Interviewer: What surface does this minibinder cover?

Designer: A patch of strands and adjoining loops on the DUF1850 domain-containing protein from Marinospirillum alkaliphilum. All structures and binding outcomes here are computed predictions, not measurements.

Interviewer: The target sequence is: MRLPSKRLRYGSAAAGLLLTAILHWPVKGTALILEEGQCFFNPGHFTLHWLHSVEHEVWQEDYQRKDSGFLLTTTRFRTFGAGVPHDGDLELDAQGYINRSVHIHLPEINRTVSRLTETTLLVGEQPWPLFRWTGDYTNLQLHPARQVLWRHLFIKDYCHEQLGNNASR

The 83-residue starting binder is: GLEYDELVKLLLEVGKDLVKKFNADPSIYKSFKKTLEKVKGTKDKEEILHAFIEFVNQVGISRGSDSEVQEVVKKVIDKFKKR

In silico complex, binder last:
């Protein structure tokens, strides 16, 4: 096979450099830090989900990622019981949840994980049952992060390994 | 019982210290206190621990956790496991 002309080789080299640059493009997302390691996810909206004390009903917090942290926009709970907050804008949804609209900026999110609270993260409707993936009474941390495209496409972190293991088991 | 009252008293002291140390919203402490008074009546250490864990998570929302918060939580939980 003949070597391509100088112009064709130069065009191929330029295309190769462009592809390399694309593969190193930083993807915006969220880092989740557990004792087992760091996980990454791309969706900019996610929900924290746990059992509320006393009534043992699900409580939820909706977050939006920002460049400098997260915006807590909604807390959601199913029933009025002892210790349930009544402040803020309350609205009953069609599913019977009380939605409390808030506007709280957090530079990062830190939570204690436990089987008592059944701490779970909802990423694009996919549940990540963190209480099953890491030790009781350990800290989780969420912060905005970037990951190069080739790692995002081809490297599985601890959380994505756990998702695969749960699906095959 | 007396032992549950003493435990609740201890956790309220720890909770007040955590809210002050990390400059968290005082309403988080008020909610925790109200919850502990309710679960004290159950005489169930797991219910008391559940309320404490939820409270610590609310403090974390306010300020972000550090290793000092984790150490306090771990020490308290270790005491629950031994008692």
């Amino acid at each position: 096979m003949r070597l391509p002309s100088k112009r064709l080789r130069y065009g191929s080299a330029a295309a190769g450099l462009l592809l390399t640059a694309i593969l190193h493009w930083p993807v915006k997302g969220t880092a989740l830090i557990l004792e087992e390691g760091q996980c990454f996810f791309n969706p900019g909206h996610f929900t924290l989900h746990w059992l509320h004390s006393v009534e043992h009903e699900v409580w939820q917090e909706d977050y939006q990622r920002k460049d400098s942290g997260f915006l807590l926009t909604t807390t959601r709970f199913r029933t009025f019981g002892a210790g349930v907050p009544h402040d803020g804008d309350l609205e009953l949804d069609a599913q019977g949840y009380i939605n409390r609209s808030v506007h709280i900026h957090l530079p990062e999110i830190n939570r204690t994980v436990s089987r008592l609270t059944e701490t779970t993260l909802l990423v694009g409707e996919q549940p990540w049952p963190l209480f099953r993936w890491t030790g009781d009474y350990t800290n989780l941390q969420l912060h905005p992060a970037r990951q190069v495209l080739w790692r995002h496409l081809f490297i599985k972190d601890y959380c994505h390994e756990q998702l695969g293991n749960n699906a095959s088991r | 019982g007396l032992e549950y009252d003493e435990l609740v008293k201890l956790l309220l002291e720890v909770g007040k210290d955590l809210v002050k140390k990390f400059n968290a919203d005082p309403s988080i402490y008020k909610s925790f206190k109200k919850t502990l008074e309710k679960v004290k009546g159950t005489k169930d250490k797991e219910e008391i621990l559940h309320a404490f864990i939820e409270f610590v998570n609310q403090v974390g929302i306010s300020r972000g956790s550090d290793s000092e918060v984790q150490e306090v939580v771990k020490k308290v939980i270790d005491k629950f496991k031994k008692r």

Each round alters the running best. The first is Glu47→Gln, in binder helix 3, where the glutamate hydrogen-bonds to target His56. Is the predicted effect on affinity positive, negative, or null?

Designer: Negative. Glutamine only grazes target Ser53 and His56, which suggests the neutral amide is a poorer partner for the histidine.

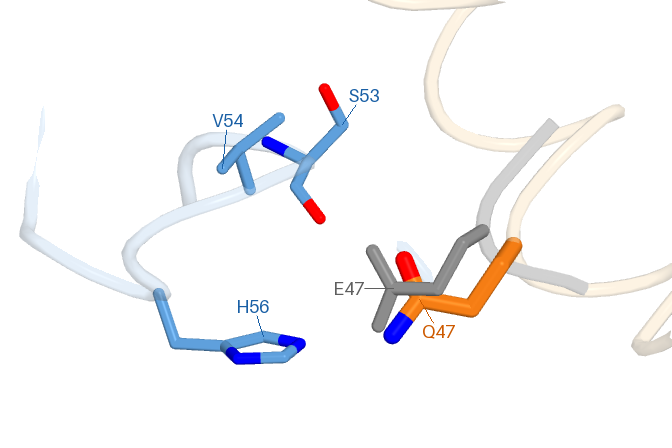
Glu47→Gln near target Ser53, Val54 and His56, with the old side chain gray, the new orange and target residues blue. The close-ups each come from a single predicted structure, whose polar contacts are dashed; the text goes by what most predictions agree on, which may be fewer bonds.

Interviewer: In helix 3, binder Leu49 rests against target Leu116 and Tyr137, while binder Asn57 contacts target Arg111 and hydrogen-bonds to the Thr112 backbone. Should I expect Leu49→His + Asn57→Ala to leave binding intact, or change it?

Designer: Change it, much for the worse, with no reliable complex predicted. Making a hydrophobic contact polar or removing the hydrogen-bonding amide could each be responsible.

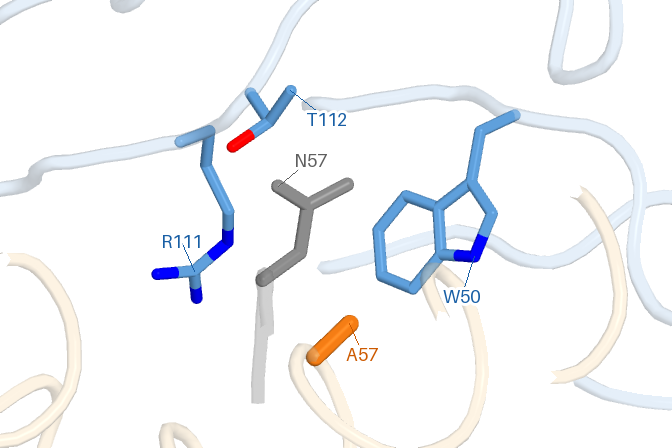
Asn57→Ala beside target Trp50, Arg111 and Thr112.

Interviewer: Glu47→Met + Gly60→Ala + Ile61→Leu replaces three helix 3 residues: the partner of target His56, a glycine without steady contacts, and an isoleucine brushing target Glu61, Arg111 and their neighbors. Is that neutral for binding?

Designer: No, it's predicted to be very detrimental. The binder has no dependable placement. Losing the glutamate may contribute, but the substitutions aren't separated.

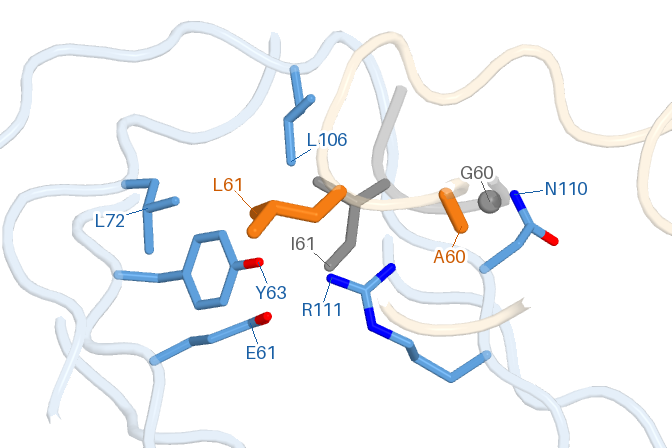
Ile61→Leu + Gly60→Ala near target Glu61, Tyr63, Leu106 and Arg111.

Interviewer: Binder His50 hydrogen-bonds to the target's Leu51 backbone, and binder Ile53 lies against target Thr112, Thr117 and Tyr137. After His50→Phe + Ile53→Tyr + Gly60→Ser, does binding go down?

Designer: Yes, predicted binding falls steeply, and no convincing complex emerges. Phenylalanine cannot make that hydrogen bond and tyrosine may crowd the site, though neither is tested alone.

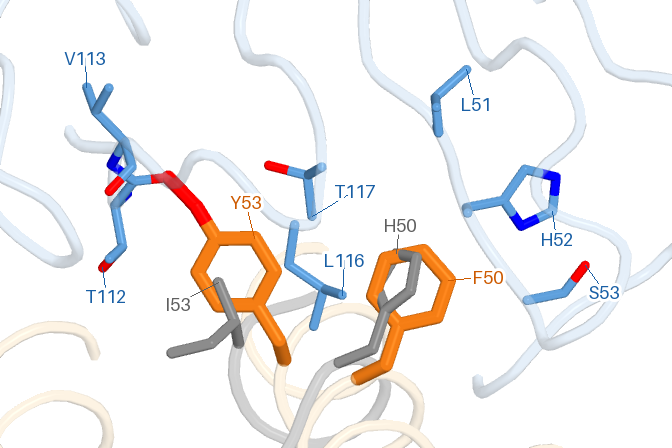
His50→Phe + Ile53→Tyr among target Leu51, Thr112, Leu116 and Thr117.

Interviewer: Binder Gln70, in helix 4, leans on target Asn139. Is Glu47→Gln + Gln70→Glu, which again replaces the partner of target His56, bad news for binding?

Designer: No, neither good nor bad in the prediction, so the starting design stays. Binder Glu70 gains a hydrogen bond to target Asn139, perhaps offsetting the cost of Gln47.

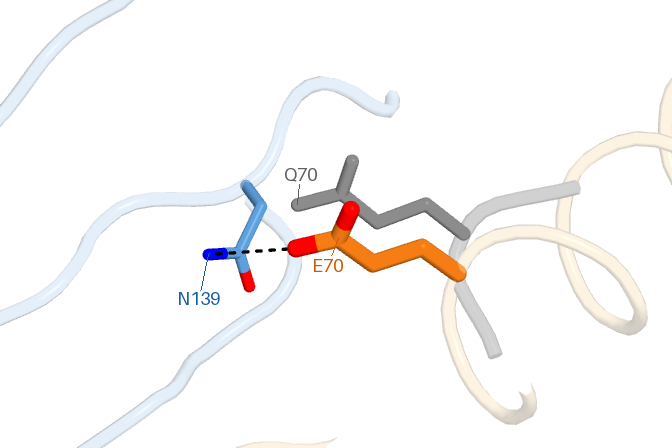
Gln70→Glu beside target Asn139.

Interviewer: In helix 3, binder Ala51 grazes target Ser53, and binder Glu54 hydrogen-bonds to target Trp50, His52 and Ser53. Is the effect of Ala51→His + Glu54→Met positive, negative, or null?

Designer: Strongly negative, as computed, with no trustworthy bound arrangement. Methionine cannot reproduce that polar network, and the added histidine may be too bulky.

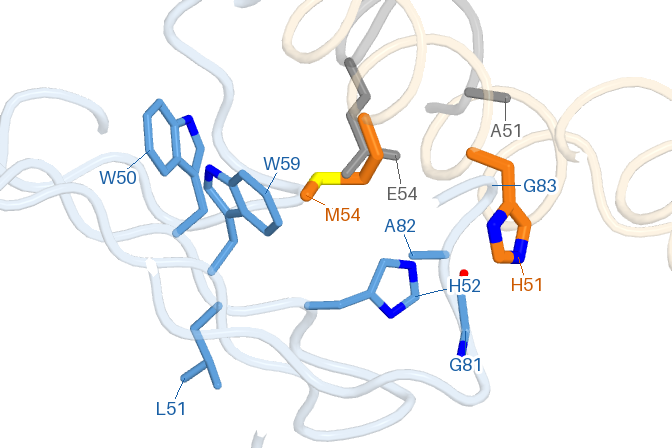
Glu54→Met + Ala51→His near target Trp50, His52, Trp59 and Ala82.

Interviewer: Binder Gly60 has no steady target contact. Should Gly60→Ser alone leave binding intact, or change it?

Designer: Change it, for the better by prediction, making this the running best. Serine lightly touches target Leu106, Asn110 and Arg111, while binder His50 and Glu54 gain hydrogen bonds to the target backbone. Replacing a flexible glycine may steady helix 3.

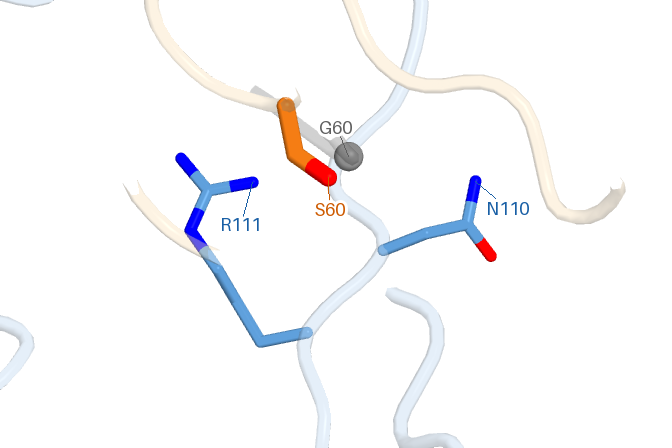
Gly60→Ser beside target Asn110 and Arg111.

Interviewer: Binder Glu54 now hydrogen-bonds to target His52, Ser53 and the Ala82 backbone. Is Glu54→Leu a neutral change?

Designer: No, it's severely detrimental to modelled binding, leaving no credible complex. This isolates position 54, and suggests its site needs hydrogen-bond acceptors that leucine lacks.

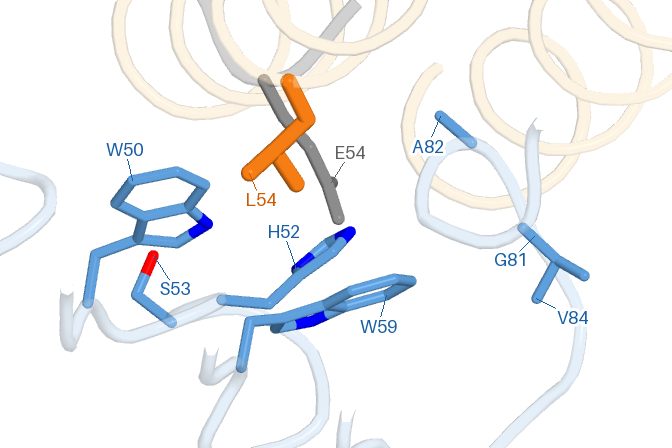
Glu54→Leu among target Trp50, His52, Ser53 and Ala82.

Interviewer: Binder Glu47 still hydrogen-bonds to target His56. Does binding drop after Glu47→Leu?

Designer: Yes, it's predicted to drop sharply. Leucine merely skims target Ser53, and binder Leu49 and His50 lose some contacts. A new salt bridge from binder Lys38 to target Glu55 doesn't compensate. The original glutamate probably helps position this end of helix 3.

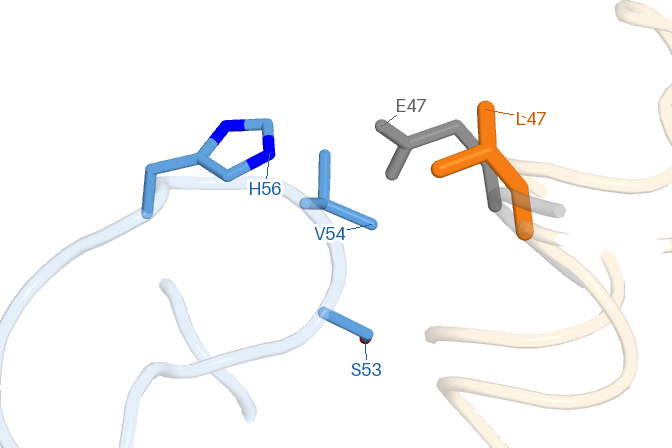
Glu47→Leu near target Ser53, Val54 and His56.

Interviewer: Phe32→Leu + Glu47→Pro replaces that same glutamate and a helix 2 phenylalanine brushing target Ala82 and Gly83. Is that bad news?

Designer: Yes, it's bad news for expected binding. Neither new residue keeps a steady target contact. Losing the bond to target His56 is again a plausible cause, though Leu32 may share the blame.

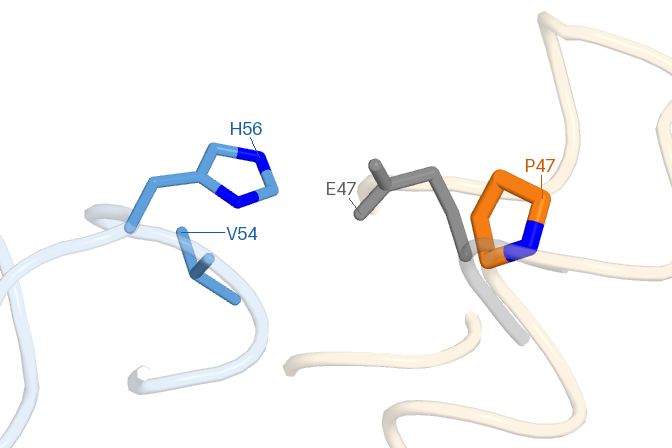
Glu47→Pro beside target Val54 and His56.

Interviewer: Binder Ser65, in a loop, hydrogen-bonds to the backbone of target Glu108 and Asn110. Binder Phe55 and Val73 graze target Ala82 and Thr112, respectively. Is Phe55→Leu + Ser65→Leu + Val73→Phe positive, negative, or null?

Designer: Roughly null in the prediction, so it isn't kept. The serine's bonds disappear, while Phe73 in binder helix 4 settles against target Thr112 and Tyr137. Loss and gain may cancel.

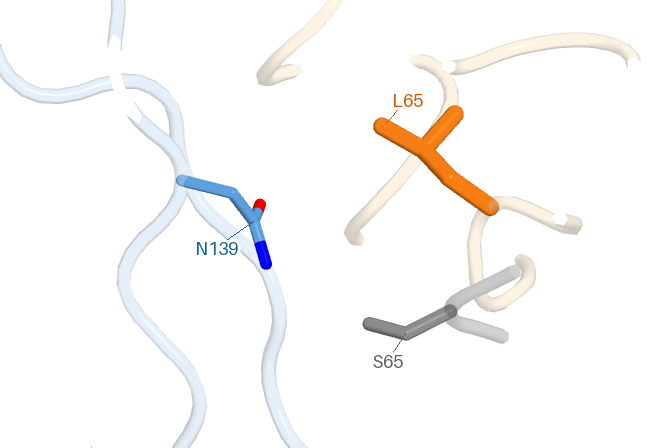
Ser65→Leu with target Asn139, the old binder laid onto the new pose.

Interviewer: Binder Ile28, in helix 2, sits against target Gly83 and Pro85, and binder Asp66, in helix 4, just reaches target Asn110. Should Ile28→Leu + Asp66→Gly preserve binding, or change it?

Designer: Change it, for the better as modelled, and both join the running best. Leu28 loses its hold on the target and Gly66 hardly touches it, so local contacts don't explain the gain. Elsewhere, binder His50 meets target Thr117 and binder Glu54 regains its bond to target Trp50, possibly reflecting better seating.

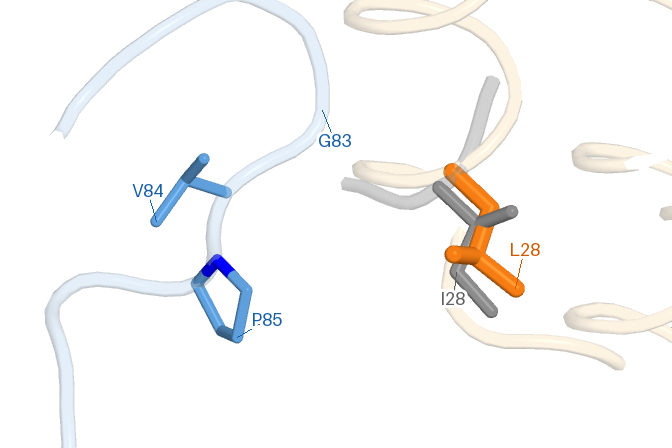
Ile28→Leu near target Gly83, Val84 and Pro85.

Interviewer: Glu54→Ala + Gln58→Ala trims the glutamate bonded to target Trp50, His52 and Ser53, and a helix 3 glutamine brushing target Trp59 and Gly83. Is that neutral?

Designer: No, it's predicted to be highly detrimental. Binder Ala54 still touches target His52, and binder Ala58 meets target Gly83, but the glutamate's hydrogen bonds are gone. That is the likeliest cause, given the result with Glu54→Leu.

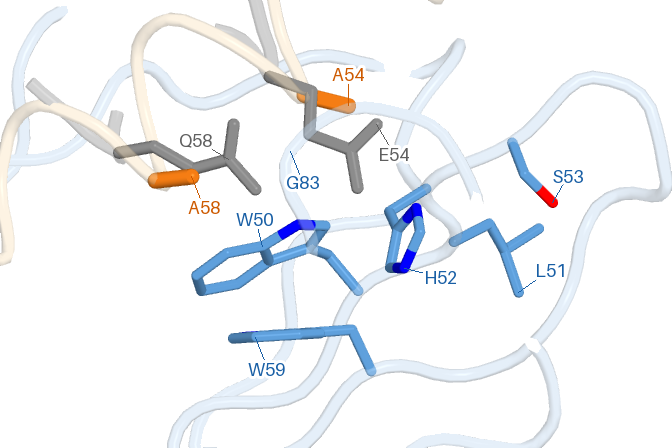
Glu54→Ala + Gln58→Ala among target Trp50, His52, Ser53, Trp59 and Gly83.

Interviewer: Glu54→Asp + Ile61→Lys shortens that same hydrogen-bonding acid and replaces an isoleucine now resting on target Arg111. Does binding go down?

Designer: Yes, a long way in the prediction, with no reliable placement. Aspartate keeps the charge but may not reach the same partners. This round alone cannot clear the lysine.

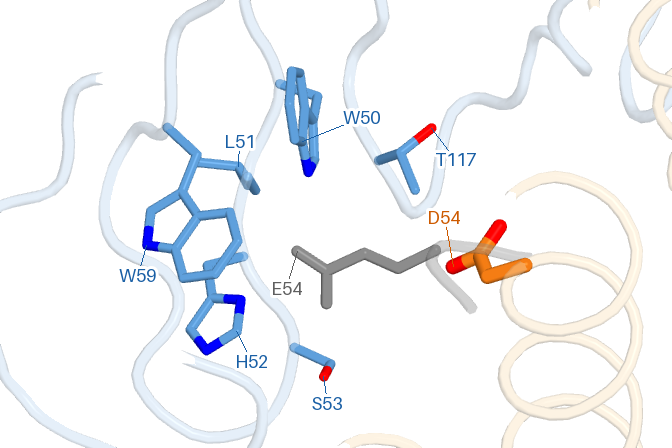
Glu54→Asp, laid onto the earlier design's pose, near target Trp50, His52 and Ser53.

Interviewer: Binder His50 bonds to the target's Leu51 backbone, binder Gln70 now bonds to target Thr112, and binder Ile77 leans on target Tyr137. Is His50→Asn + Gln70→Met + Ile77→Val bad news?

Designer: Yes, very bad news for predicted binding. No well-defined complex remains. Removing a ring, an amide and some hydrophobic bulk may weaken helices 3 and 4's contacts together.

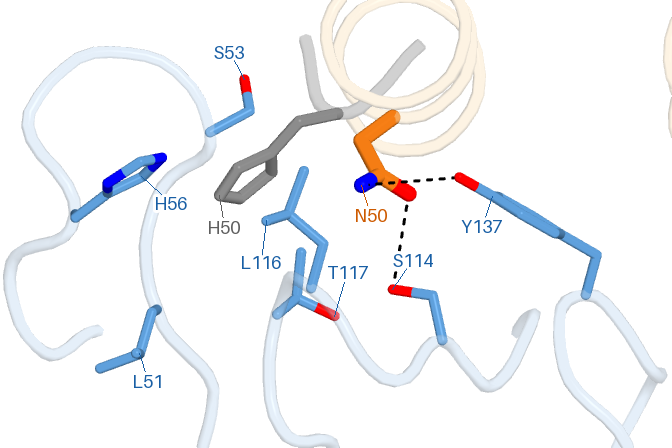
His50→Asn among target Leu51, Ser53, Leu116 and Thr117.

Interviewer: Lys38→Ala + Ile77→Tyr alters a helix 2 lysine skimming target Val54 and Glu55, and the helix 4 contact with target Tyr137. Is the effect positive, negative, or null?

Designer: Negative, as computed. Binder Tyr77 still meets target Tyr137, but binder Ala38 has no steady contact, and binder Glu54 loses its bond to target Trp50. Either substitution might shift the binder's seating.

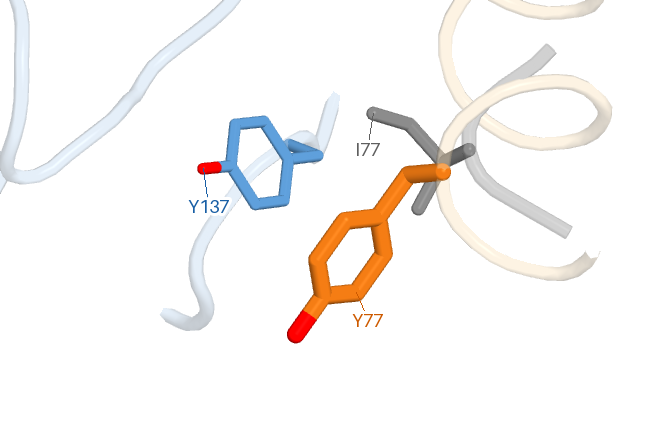
Ile77→Tyr beside target Tyr137.

Interviewer: His50→Asn + Ala51→Val + Ile61→Leu replaces the histidine nestled among target Leu51, Ser53, Leu116 and Thr117, the alanine near target Ser53, and the isoleucine on target Arg111. Should binding stay intact, or change?

Designer: It's expected to change greatly for the worse, without a dependable complex. Both variants carrying Asn50 fare this way, hinting that asparagine cannot fill the histidine's place, though neither isolates it.

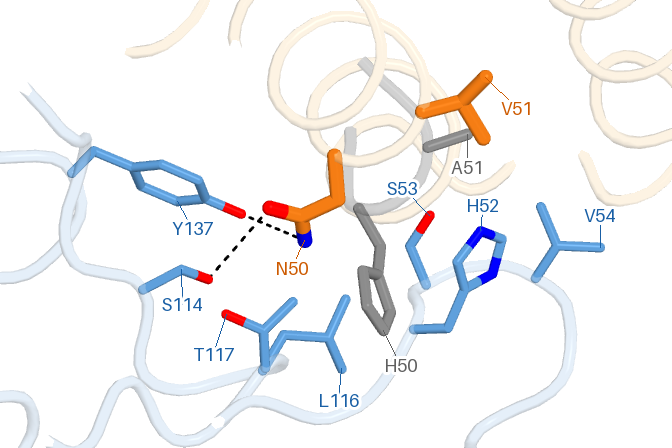
His50→Asn + Ala51→Val near target His52, Ser53, Leu116 and Thr117.

Interviewer: Binder Ser31, in helix 2, grazes target Gly83. In helix 3, binder Ile61 contacts target Arg111, and binder Ser62 has no steady partner. Is Ser31→Thr + Ile61→Lys + Ser62→Tyr neutral?

Designer: No, it's predicted to be beneficial, and becomes the running best. Binder Lys61 forms a salt bridge with target Glu61 while still lying against target Arg111. Binder Thr31, with its extra methyl, fits against target Ala82 and Gly83, and binder Tyr62 makes no steady contact. Either new interaction could help. Since lysine is tolerated here, aspartate looks the likelier culprit in Glu54→Asp + Ile61→Lys.

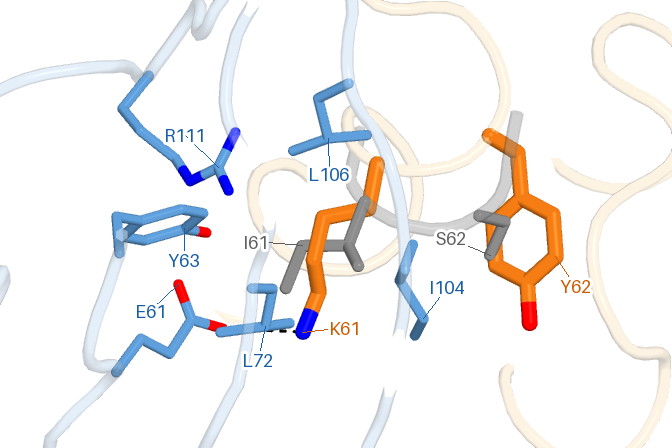
Ile61→Lys + Ser62→Tyr near target Glu61, Tyr63, Leu106 and Arg111.

Interviewer: Which design is best overall?

Designer: That one, predicted to be far better than the start. It carries Ile28→Leu + Ser31→Thr + Gly60→Ser + Ile61→Lys + Ser62→Tyr + Asp66→Gly, and its sequence is: GLEYDELVKLLLEVGKDLVKKFNADPSLYKTFKKTLEKVKGTKDKEEILHAFIEFVNQVSKYRGSGSEVQEVVKKVIDKFKKR

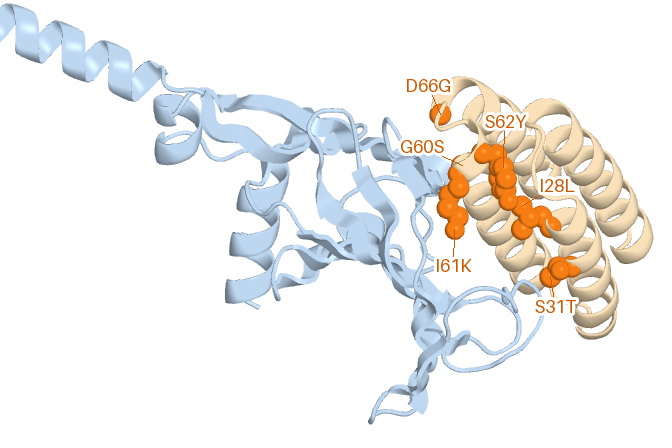
The final complex, with the target pale blue, the binder pale orange and side chains that differ from the start as orange spheres.

Interviewer: What does this target want from a binder?

Designer: The predictions favor a helix 3 with precisely placed polar groups. That means glutamate at binder position 54 for target Trp50, His52 and Ser53, and glutamate at binder position 47 for target His56. Binder His50 and Asn57 also appear valuable for bonding to the target's backbone, as do hydrophobic Leu49, Ile53 and Ile77 around target Tyr137, although that evidence comes from combined substitutions. A polar side chain at binder position 70 suits target Asn139.

The predicted gains come from around that core: serine at binder position 60 on its own, and combinations that include a lysine facing target Glu61 and a threonine against target Ala82 and Gly83. The predictions argue against shortening the central hydrogen-bonding side chains or making them hydrophobic, and even keeping the charge may not suffice when the reach changes.